# A nanobody against the strand and helix surface of RcsF

The site on RcsF from Motilimonas, a protein of the Rcs stress response system, posed a problem of mixed chemistry. A short helical stretch carrying a lysine lay beside strands that presented tyrosines, serines and a glutamine. A binder had to cover the nonpolar parts while supplying partners for the polar groups it buried. All structures and outcomes here were computational predictions, and none was tested by experiment.

Target sequence: MRKTTLLSTCILVSFVSGCSNYRFHSNVDKENFEQYFKPSQVKVYEKAELAELNYIPLTTVEGSVCKQLEHEAKPTFADARTQARLAAADAGANGIIFSSCIETQDEVCIEATLCYGQAIKVAQ

Starting nanobody (VHH): QVQLVESGGGLVQAGGSLRLSCAASGFTVSDAIIYWYRQAPGKEREWVAAIWAHRGFTEYADSVKGRFTISRDNAKNTVYLQMNSLKPEDTAVYYCYVQNGVKYWGQGTQVTVSA

Co-folded model of the target and the binder:
């Protein structure tokens, strides 16, 4: 198992530490495990159903994906929504209501997607 | 205690305009997502528009997109629905809505669009 600079190279663009193998495999990787499962803990609700839904608003969350280099994958709304669901899960939510997503750019991100959501707690 | 009070409804000819107001008390409108819903006679209540706490993003139902504009005035703690190019199909009671632990609906304001 090599960690090397796997992080920097693999995650974004680079060769750092060997993004040659994504994934860790022990119980000690609790943080990686949580990142894979946390978004699925957060159900997406549509505005049409809110009037009949019992929920408590928690906080507004933002998810974003940034493309910095030409060879990187194009950011998608789906990826940005996944990041927003992760943020909602971190806030203790079991649900999210999304706003519109937008495509944008700046001096760092040659392409980016942003999605905003309201993290909520829905009663079971 | 949260209260929402709608005003600005009335009778208008098709093609006309109205601006609805939703005056809020008991919370700050810029900290919440405020929704407009409407209910026509014999129909289910339907979502019309929303204005988000963060950055004030706005969203609209397809049936009103391009004709209605939601906005807010934080100094007056009030949300507005500007309705242009009104059609008879827009006839309904209009409600503002927020949920903060419990559901809060305004009393509604009647909009009637005559042919």
């Amino acid at each position: 198992m090599r960690k090397t600079t796997l992080l920097s190279t693999c995650i974004l663009v680079s060769f750092v530490s060997g993004c040659s193998n994504y994934r860790f495999h022990s119980n000690v990787d609790k943080e990686n495990f949580e990142q894979y499962f946390k978004p699925s803990q957060v159900k997406v609700y549509e505005k049409a159903e809110l009037a009949e839904l019992n929920y408590i608003p928690l906080t507004t969350v933002e998810g974003s994906v940034c493309k910095q280099l030409e060879h990187e994958a194009k950011p998608t709304f789906a990826d940005a929504r996944t990041q927003a669901r992760l943020a909602a899960a971190d806030a203790g939510a079991n649900g999210i209501i999304f706003s519109s997503c937008i495509e944008t750019q700046d001096e760092v991100c040659i392409e980016a997607t942003l999605c905003y959501g309201q993290a909520i707690k829905v009663a079971q | 205690q949260v209260q929402l009070v709608e005003s600005g409804g009335g009778l208008v000819q098709a093609g006309g305009s109205l601006r609805l107001s939703c005056a809020a008390s008991g919370f700050t409108v810029s900290d919440a997502i405020i929704y407009w819903y409407r209910q026509a006679p014999g129909k289910e209540r339907e979502w019309v528009a929303a204005i988000w706490a963060h950055r004030g993003f706005t969203e609209y139902a397809d049936s009103v997109k391009g004709r209605f504009t939601i906005s807010r005035d934080n100094a007056k703690n009030t949300v507005y629905l500007q309705m242009n190019s009104l059609k008879p199909e827009d006839t309904a009671v209009y409600y503002c809505y927020v949920q903060n632990g419990v559901k809060y609906w305004g009393q509604g304001t009647q909009v009637t669009v005559s042919a």

Residues were numbered sequentially along each chain, without an antibody numbering scheme. Each mutant was made from, and compared with, the best design up to that point, called the template.

## CDR2 and the edge of CDR3

H54F/E59G/G101Y altered both loops of the starting design. In CDR2, binder H54 had rested on target Y116, and E59 had formed a salt bridge with target K47 and hydrogen bonds with S99 and S100. G101 in CDR3 had only grazed target I56 and P57. The combination was predicted to diminish binding. No reliable pose emerged. Stripping away the carboxylate at 59 was a plausible cause, but its effect could not be separated from those of the two new rings.

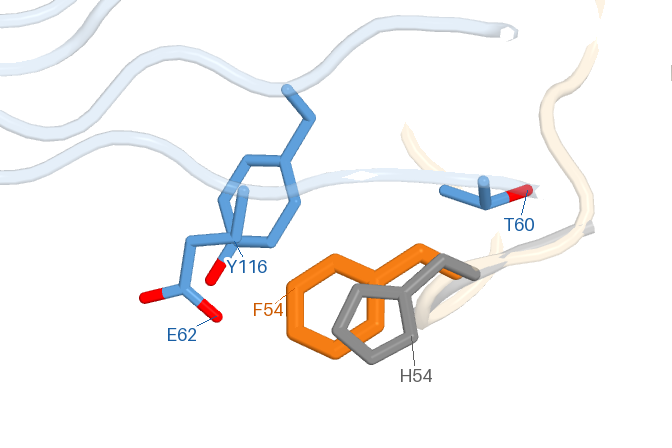
H54F laid onto the template's pose near target T60, E62 and Y116, with the old side chain gray, the new one orange and target residues blue. Throughout, dashed lines are the polar contacts of just the one model drawn; a bond that most other predictions lack is treated as absent in the text.

N100D charged a CDR3 residue that had lightly brushed target P57. Predicted binding diminished, and the mutant could not be placed with confidence. So slight a contact did not explain the result, although a carboxylate may have been costly to shield from water beside a proline.

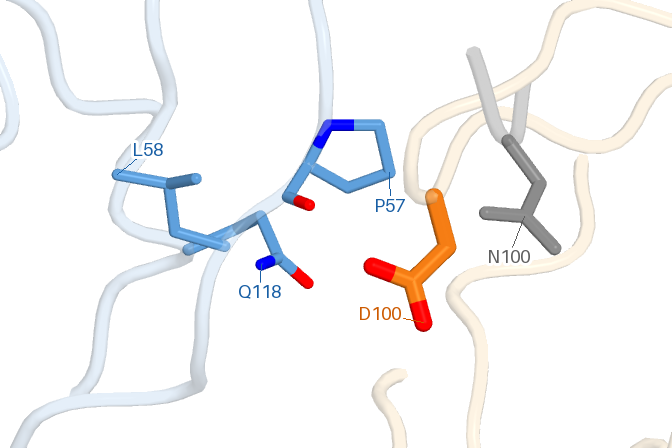
N100D laid onto the template's pose, with target P57, L58 and Q118.

## Around target Q118 and P57

I33V removed one carbon from the CDR1 side chain that had packed against target Q118. This mutation was predicted to diminish binding. The model gave no dependable complex, and valine may simply have been too short to fill the space against the glutamine.

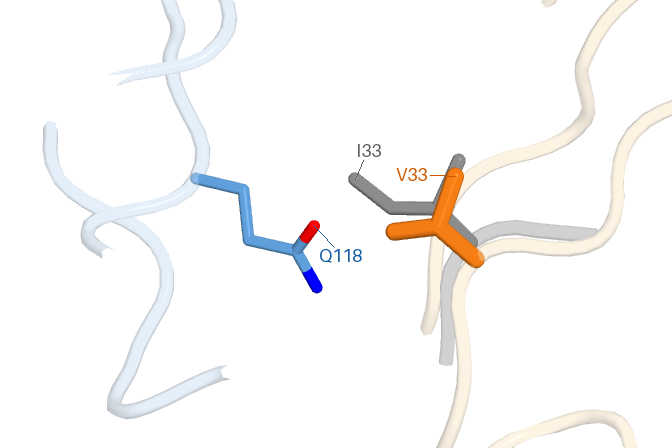
I33V beside target Q118.

I33L kept the size of the side chain facing target Q118 but moved its branch point outward. The prediction was again for diminished binding, with the pose unresolved. Taken with the valine result, this suggested that the position depended on both the length and the shape of isoleucine.

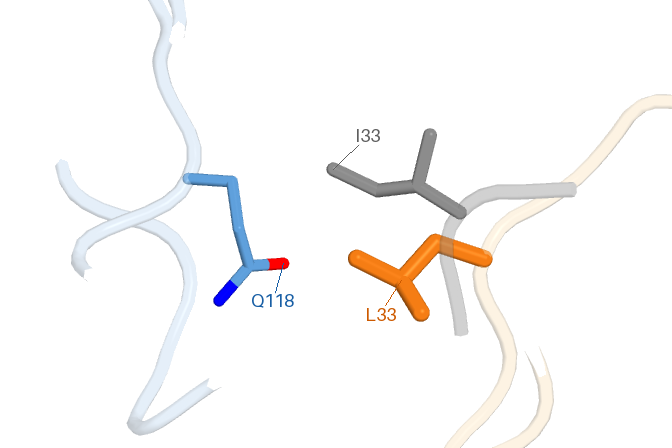
I33L beside target Q118.

I33P/F57P/E59D replaced the binder's contacts with target Q118 and Y116 by prolines, and shortened the acid that had reached target K47, S99 and S100. Binding was predicted to diminish. With no trustworthy pose, the cause remained open: the prolines could have distorted the binder's strands, and aspartate could have fallen short of the lysine.

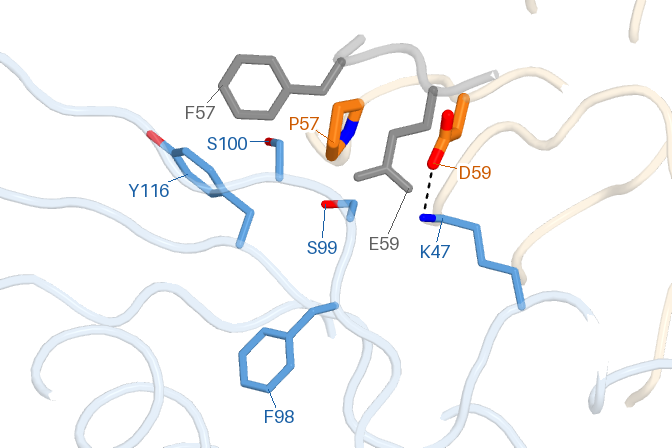
E59D and F57P with target K47, F98, S99, S100 and Y116.

G101D put an acid at the CDR3 glycine that had skimmed target I56 and P57. It was predicted to diminish binding, and no settled arrangement was found. The loop may have needed glycine's backbone freedom, or the charge may have suited these nonpolar neighbours poorly.

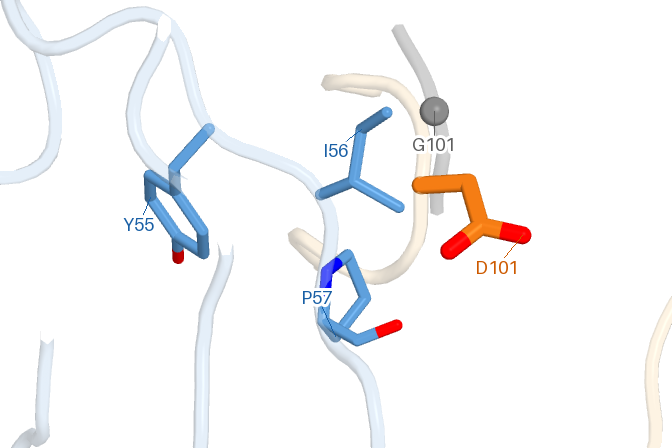
G101D laid onto the template's pose, with target Y55, I56 and P57.

I33Y/F57L/G101I enlarged the residue against target Q118, removed the ring against target Y116 and added a branched side chain at the glycine near target I56 and P57. Together they diminished predicted binding. The complex was too uncertain to assign contacts. Crowding at 33 or 101 was conceivable, as was poorer packing at 57.

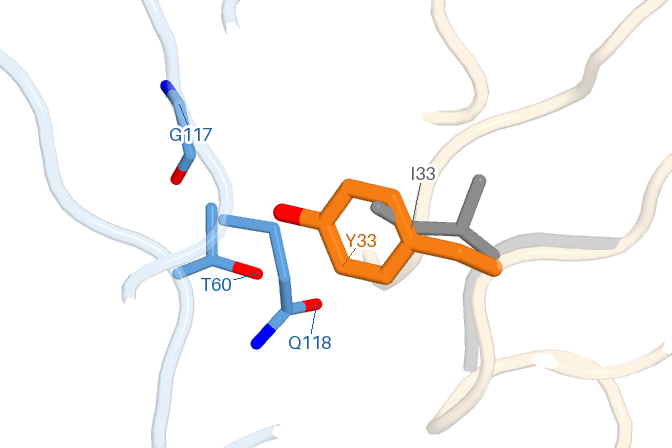
I33Y laid onto the template's pose, with target T60, G117 and Q118.

## The CDR2 tip and CDR1

R55Y exchanged a CDR2 arginine that had both hydrogen-bonded to target Y116 and packed against it. The mutation was predicted to boost binding, and this mutant became the template. The new binder tyrosine lay against target T60. Meanwhile, binder H54 lost its packing on target Y116, and E59 lost its side-chain hydrogen bond and packing with target S100. A ring covering the threonine's methyl group may have outweighed those losses, though the contacts alone did not establish that.

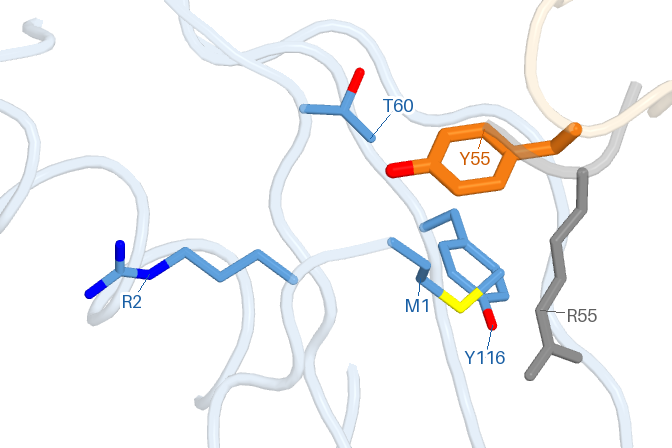
R55Y with target M1, R2, T60 and Y116.

I33N, made on the R55Y template, offered target Q118 an amide in place of the hydrocarbon that had packed there. Predicted binding diminished sharply. No credible pose remained. Although two amides can hydrogen-bond, this position appeared to call for a fitted nonpolar surface, in keeping with the valine and leucine mutants.

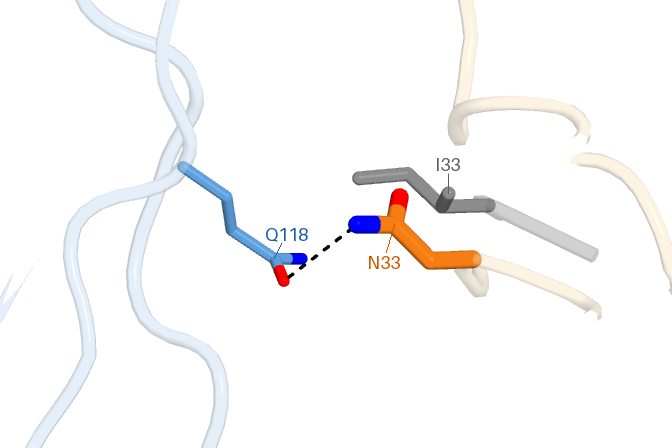
I33N beside target Q118.

Y35V cut back the CDR1 ring that had lain against target K47 and L50. The mutant was predicted to diminish binding greatly, and it lacked a well-defined pose. Valine probably could not span the lysine's aliphatic stem and the leucine, which would have left a gap against the helix.

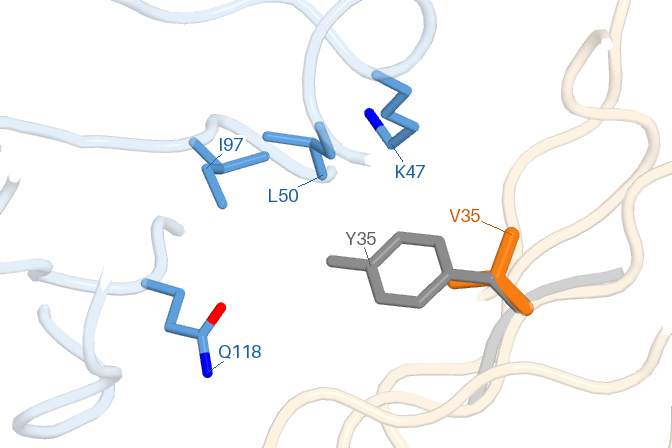
Y35V laid onto the template's pose, with target K47, L50, I97 and Q118.

## Along the backbone of target Y55

Q99Y changed a CDR3 glutamine that, in the template, had hydrogen-bonded to the backbone of target Y55 and packed against Y55 and P57. The result was a large drop in predicted binding. The model could not dock the mutant convincingly. A rigid, bulky ring was probably unable to take over the amide's approach to the backbone.

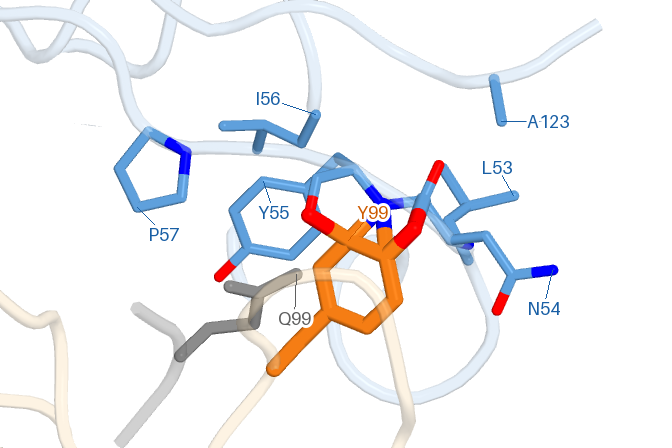
Q99Y with target L53, N54, Y55, I56, P57 and A123.

H54F/Y55R/Q99N shortened that same amide, restored the original arginine in place of the binder tyrosine that had covered target T60, and replaced H54, which had no steady target contact in the template. This set was predicted to boost binding greatly and was carried forward as the new template. Binder F54 packed on target T60 and Y116, while R55 only brushed target I102 and Y116. N99 kept the backbone hydrogen bond and the packing on target Y55 and P57, and binder K103 gained packing on target Y55.

Phenylalanine seemed to take over the T60 contact from its neighbour, and the shorter amide may have let CDR3 sit closer. None of these mutations was tried alone on this template, so the gain belonged to the set. H54F had also appeared in the unfavorable H54F/E59G/G101Y mutant, so it did not guarantee a gain in every context.

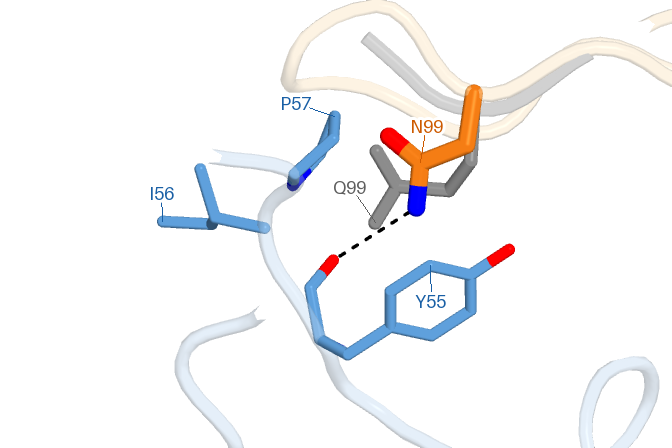
Q99N with target Y55, I56 and P57.

F57L/Y97I/N100G was built on this new template. Binder F57 had packed on target S100 and Y116, Y97 had hydrogen-bonded to target Y55, and N100 had just reached target P57. Predicted binding was much diminished. L57 only grazed target S99 and S100, and neither I97 nor G100 held a steady contact. Framework residues Y37 and R45 gained packing on target A51, but binder Y35 lost its packing on target K47, and K103 its packing on target Y55. The new framework contacts apparently could not compensate for the weakened loop contacts.

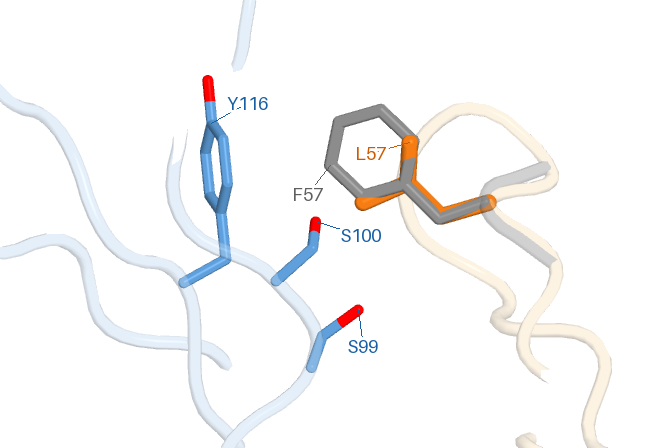
F57L with target S99, S100 and Y116, the template binder laid onto the mutant's pose.

## The helix face and the aromatic contacts

Y35W/R55Y/G101S enlarged the ring against target K47 and L50, put tyrosine back where R55 had brushed target I102 and Y116, and replaced the glycine near target I56 and P57. These mutations were predicted to diminish binding severely. No reliable complex was obtained. Since R55Y had been favorable earlier, an oversized tryptophan or the loss of glycine was suspect, though tyrosine at 55 might now have competed with F54 for target T60.

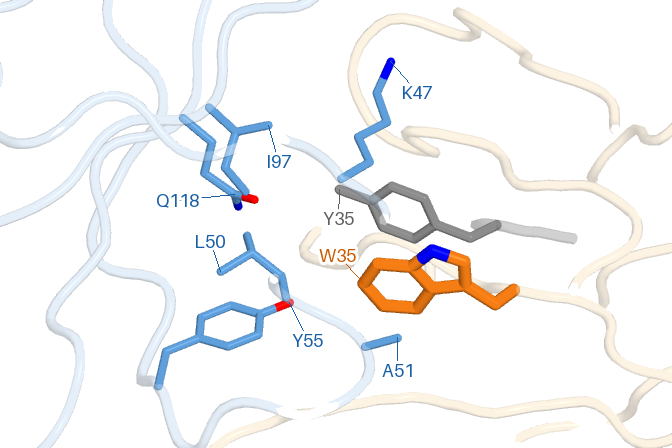
Y35W with target K47, L50, A51, Y55, I97 and Q118.

F54G/E59F/G101S removed the ring on target T60 and Y116, the acid that had paired with target K47 and packed on S99, and the glycine beside target I56 and P57. Predicted binding diminished steeply. The nanobody adopted a different pose, in which F59 lay against target Y55, I56, K121 and A123, while G54 and S101 made no lasting contact. Losing an aromatic contact and the salt bridge together probably left too little to hold the original orientation.

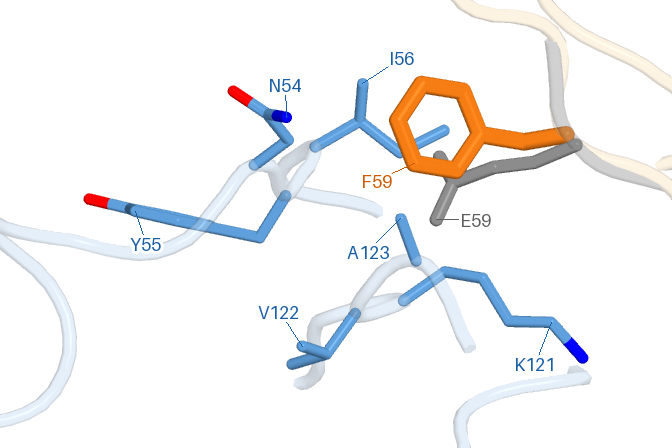
E59F with target N54, Y55, I56, K121, V122 and A123, the template binder laid onto the mutant's pose.

Y35R/Y97N/K103T changed the binder residues facing the helix and its exit. Y35 had packed on target K47 and L50, and Y97 had hydrogen-bonded to target Y55. K103 had packed on that tyrosine and hydrogen-bonded to the backbone of target L50, A51 and L53. The mutant was predicted to diminish binding by a wide margin, and its position was left uncertain. Arginine may have repelled target K47, while threonine was probably too short to reach the carbonyls at the helix end.

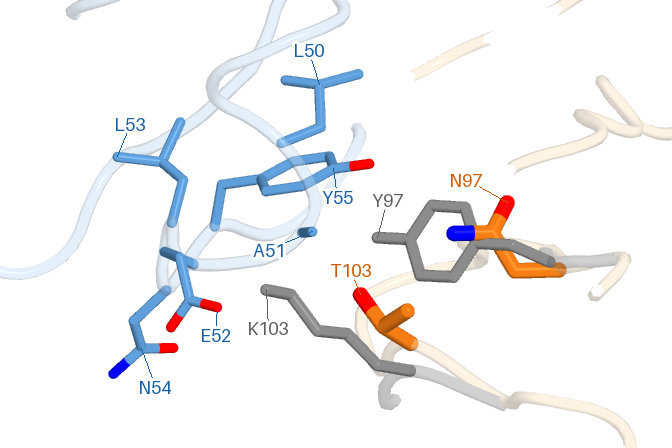
K103T and Y97N laid onto the template's pose, with target L50, A51, E52, L53, N54 and Y55.

W52M/R55F/F57I reworked CDR2. Binder W52 had spread across target I97, F98, S99, G117 and Q118, R55 had lightly touched target I102 and Y116, and F57 had covered target S100 and Y116. A large loss of binding was predicted. No convincing pose was found. Methionine and isoleucine likely could not reproduce the flat surfaces that the rings had laid on the strands, although no single mutation could be blamed.

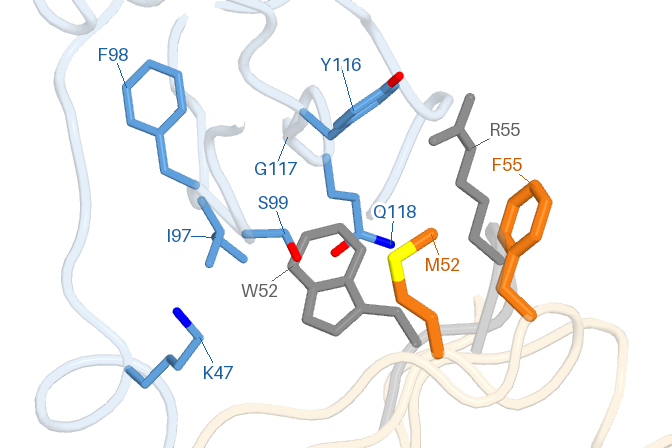
W52M and R55F laid onto the template's pose, with target K47, I97, F98, S99, Y116, G117 and Q118.

## The interface as a whole

The best design overall was the H54F/Y55R/Q99N mutant. Because R55Y had been reversed, it differed from the start only by H54F/Q99N. It was predicted to boost binding greatly over the starting nanobody, and its interface was modelled with confidence.

Final nanobody: QVQLVESGGGLVQAGGSLRLSCAASGFTVSDAIIYWYRQAPGKEREWVAAIWAFRGFTEYADSVKGRFTISRDNAKNTVYLQMNSLKPEDTAVYYCYVNNGVKYWGQGTQVTVSA

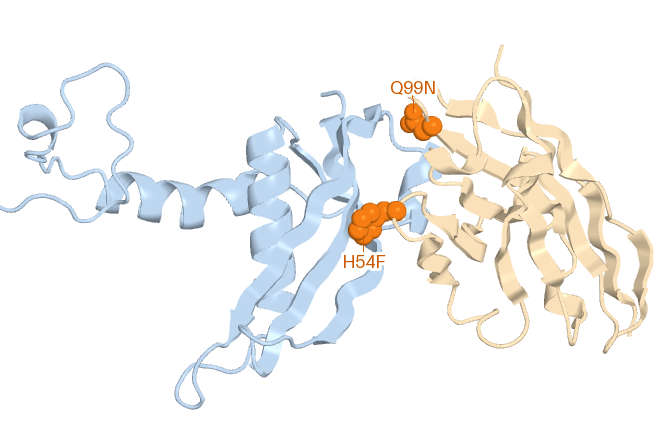
The whole final complex, with the target pale blue, the binder pale orange and the side chains that differ from the start as orange spheres.

On the target's strands, the predictions favored broad aromatic cover: binder W52 over the patch around target F98 and G117, F54 on target T60 and Y116, and F57 on target S100 and Y116. Against target Q118 they favored isoleucine at binder position 33, over shorter, differently branched or polar replacements.

At the helix, they favored binder Y35 against target K47 and L50, with glutamate at 59 pairing with the lysine. Framework Y37, W47 and W105 also contacted this helix but were never varied. Around target Y55, the favored arrangement had a small amide at binder 99 bonding to the backbone, Y97 supplying a hydrogen bond, and K103 reaching the backbone at the helix end. Support for positions 52, 54, 57, 59, 97 and 103 came only from combined mutations.

The predictions argued against acids at binder 100 or 101, a bulky ring at 99, a small side chain at 35, and combinations that removed the CDR2 rings or the salt bridge. Every mutant that replaced G101 fared worse, so glycine remained the favored choice there.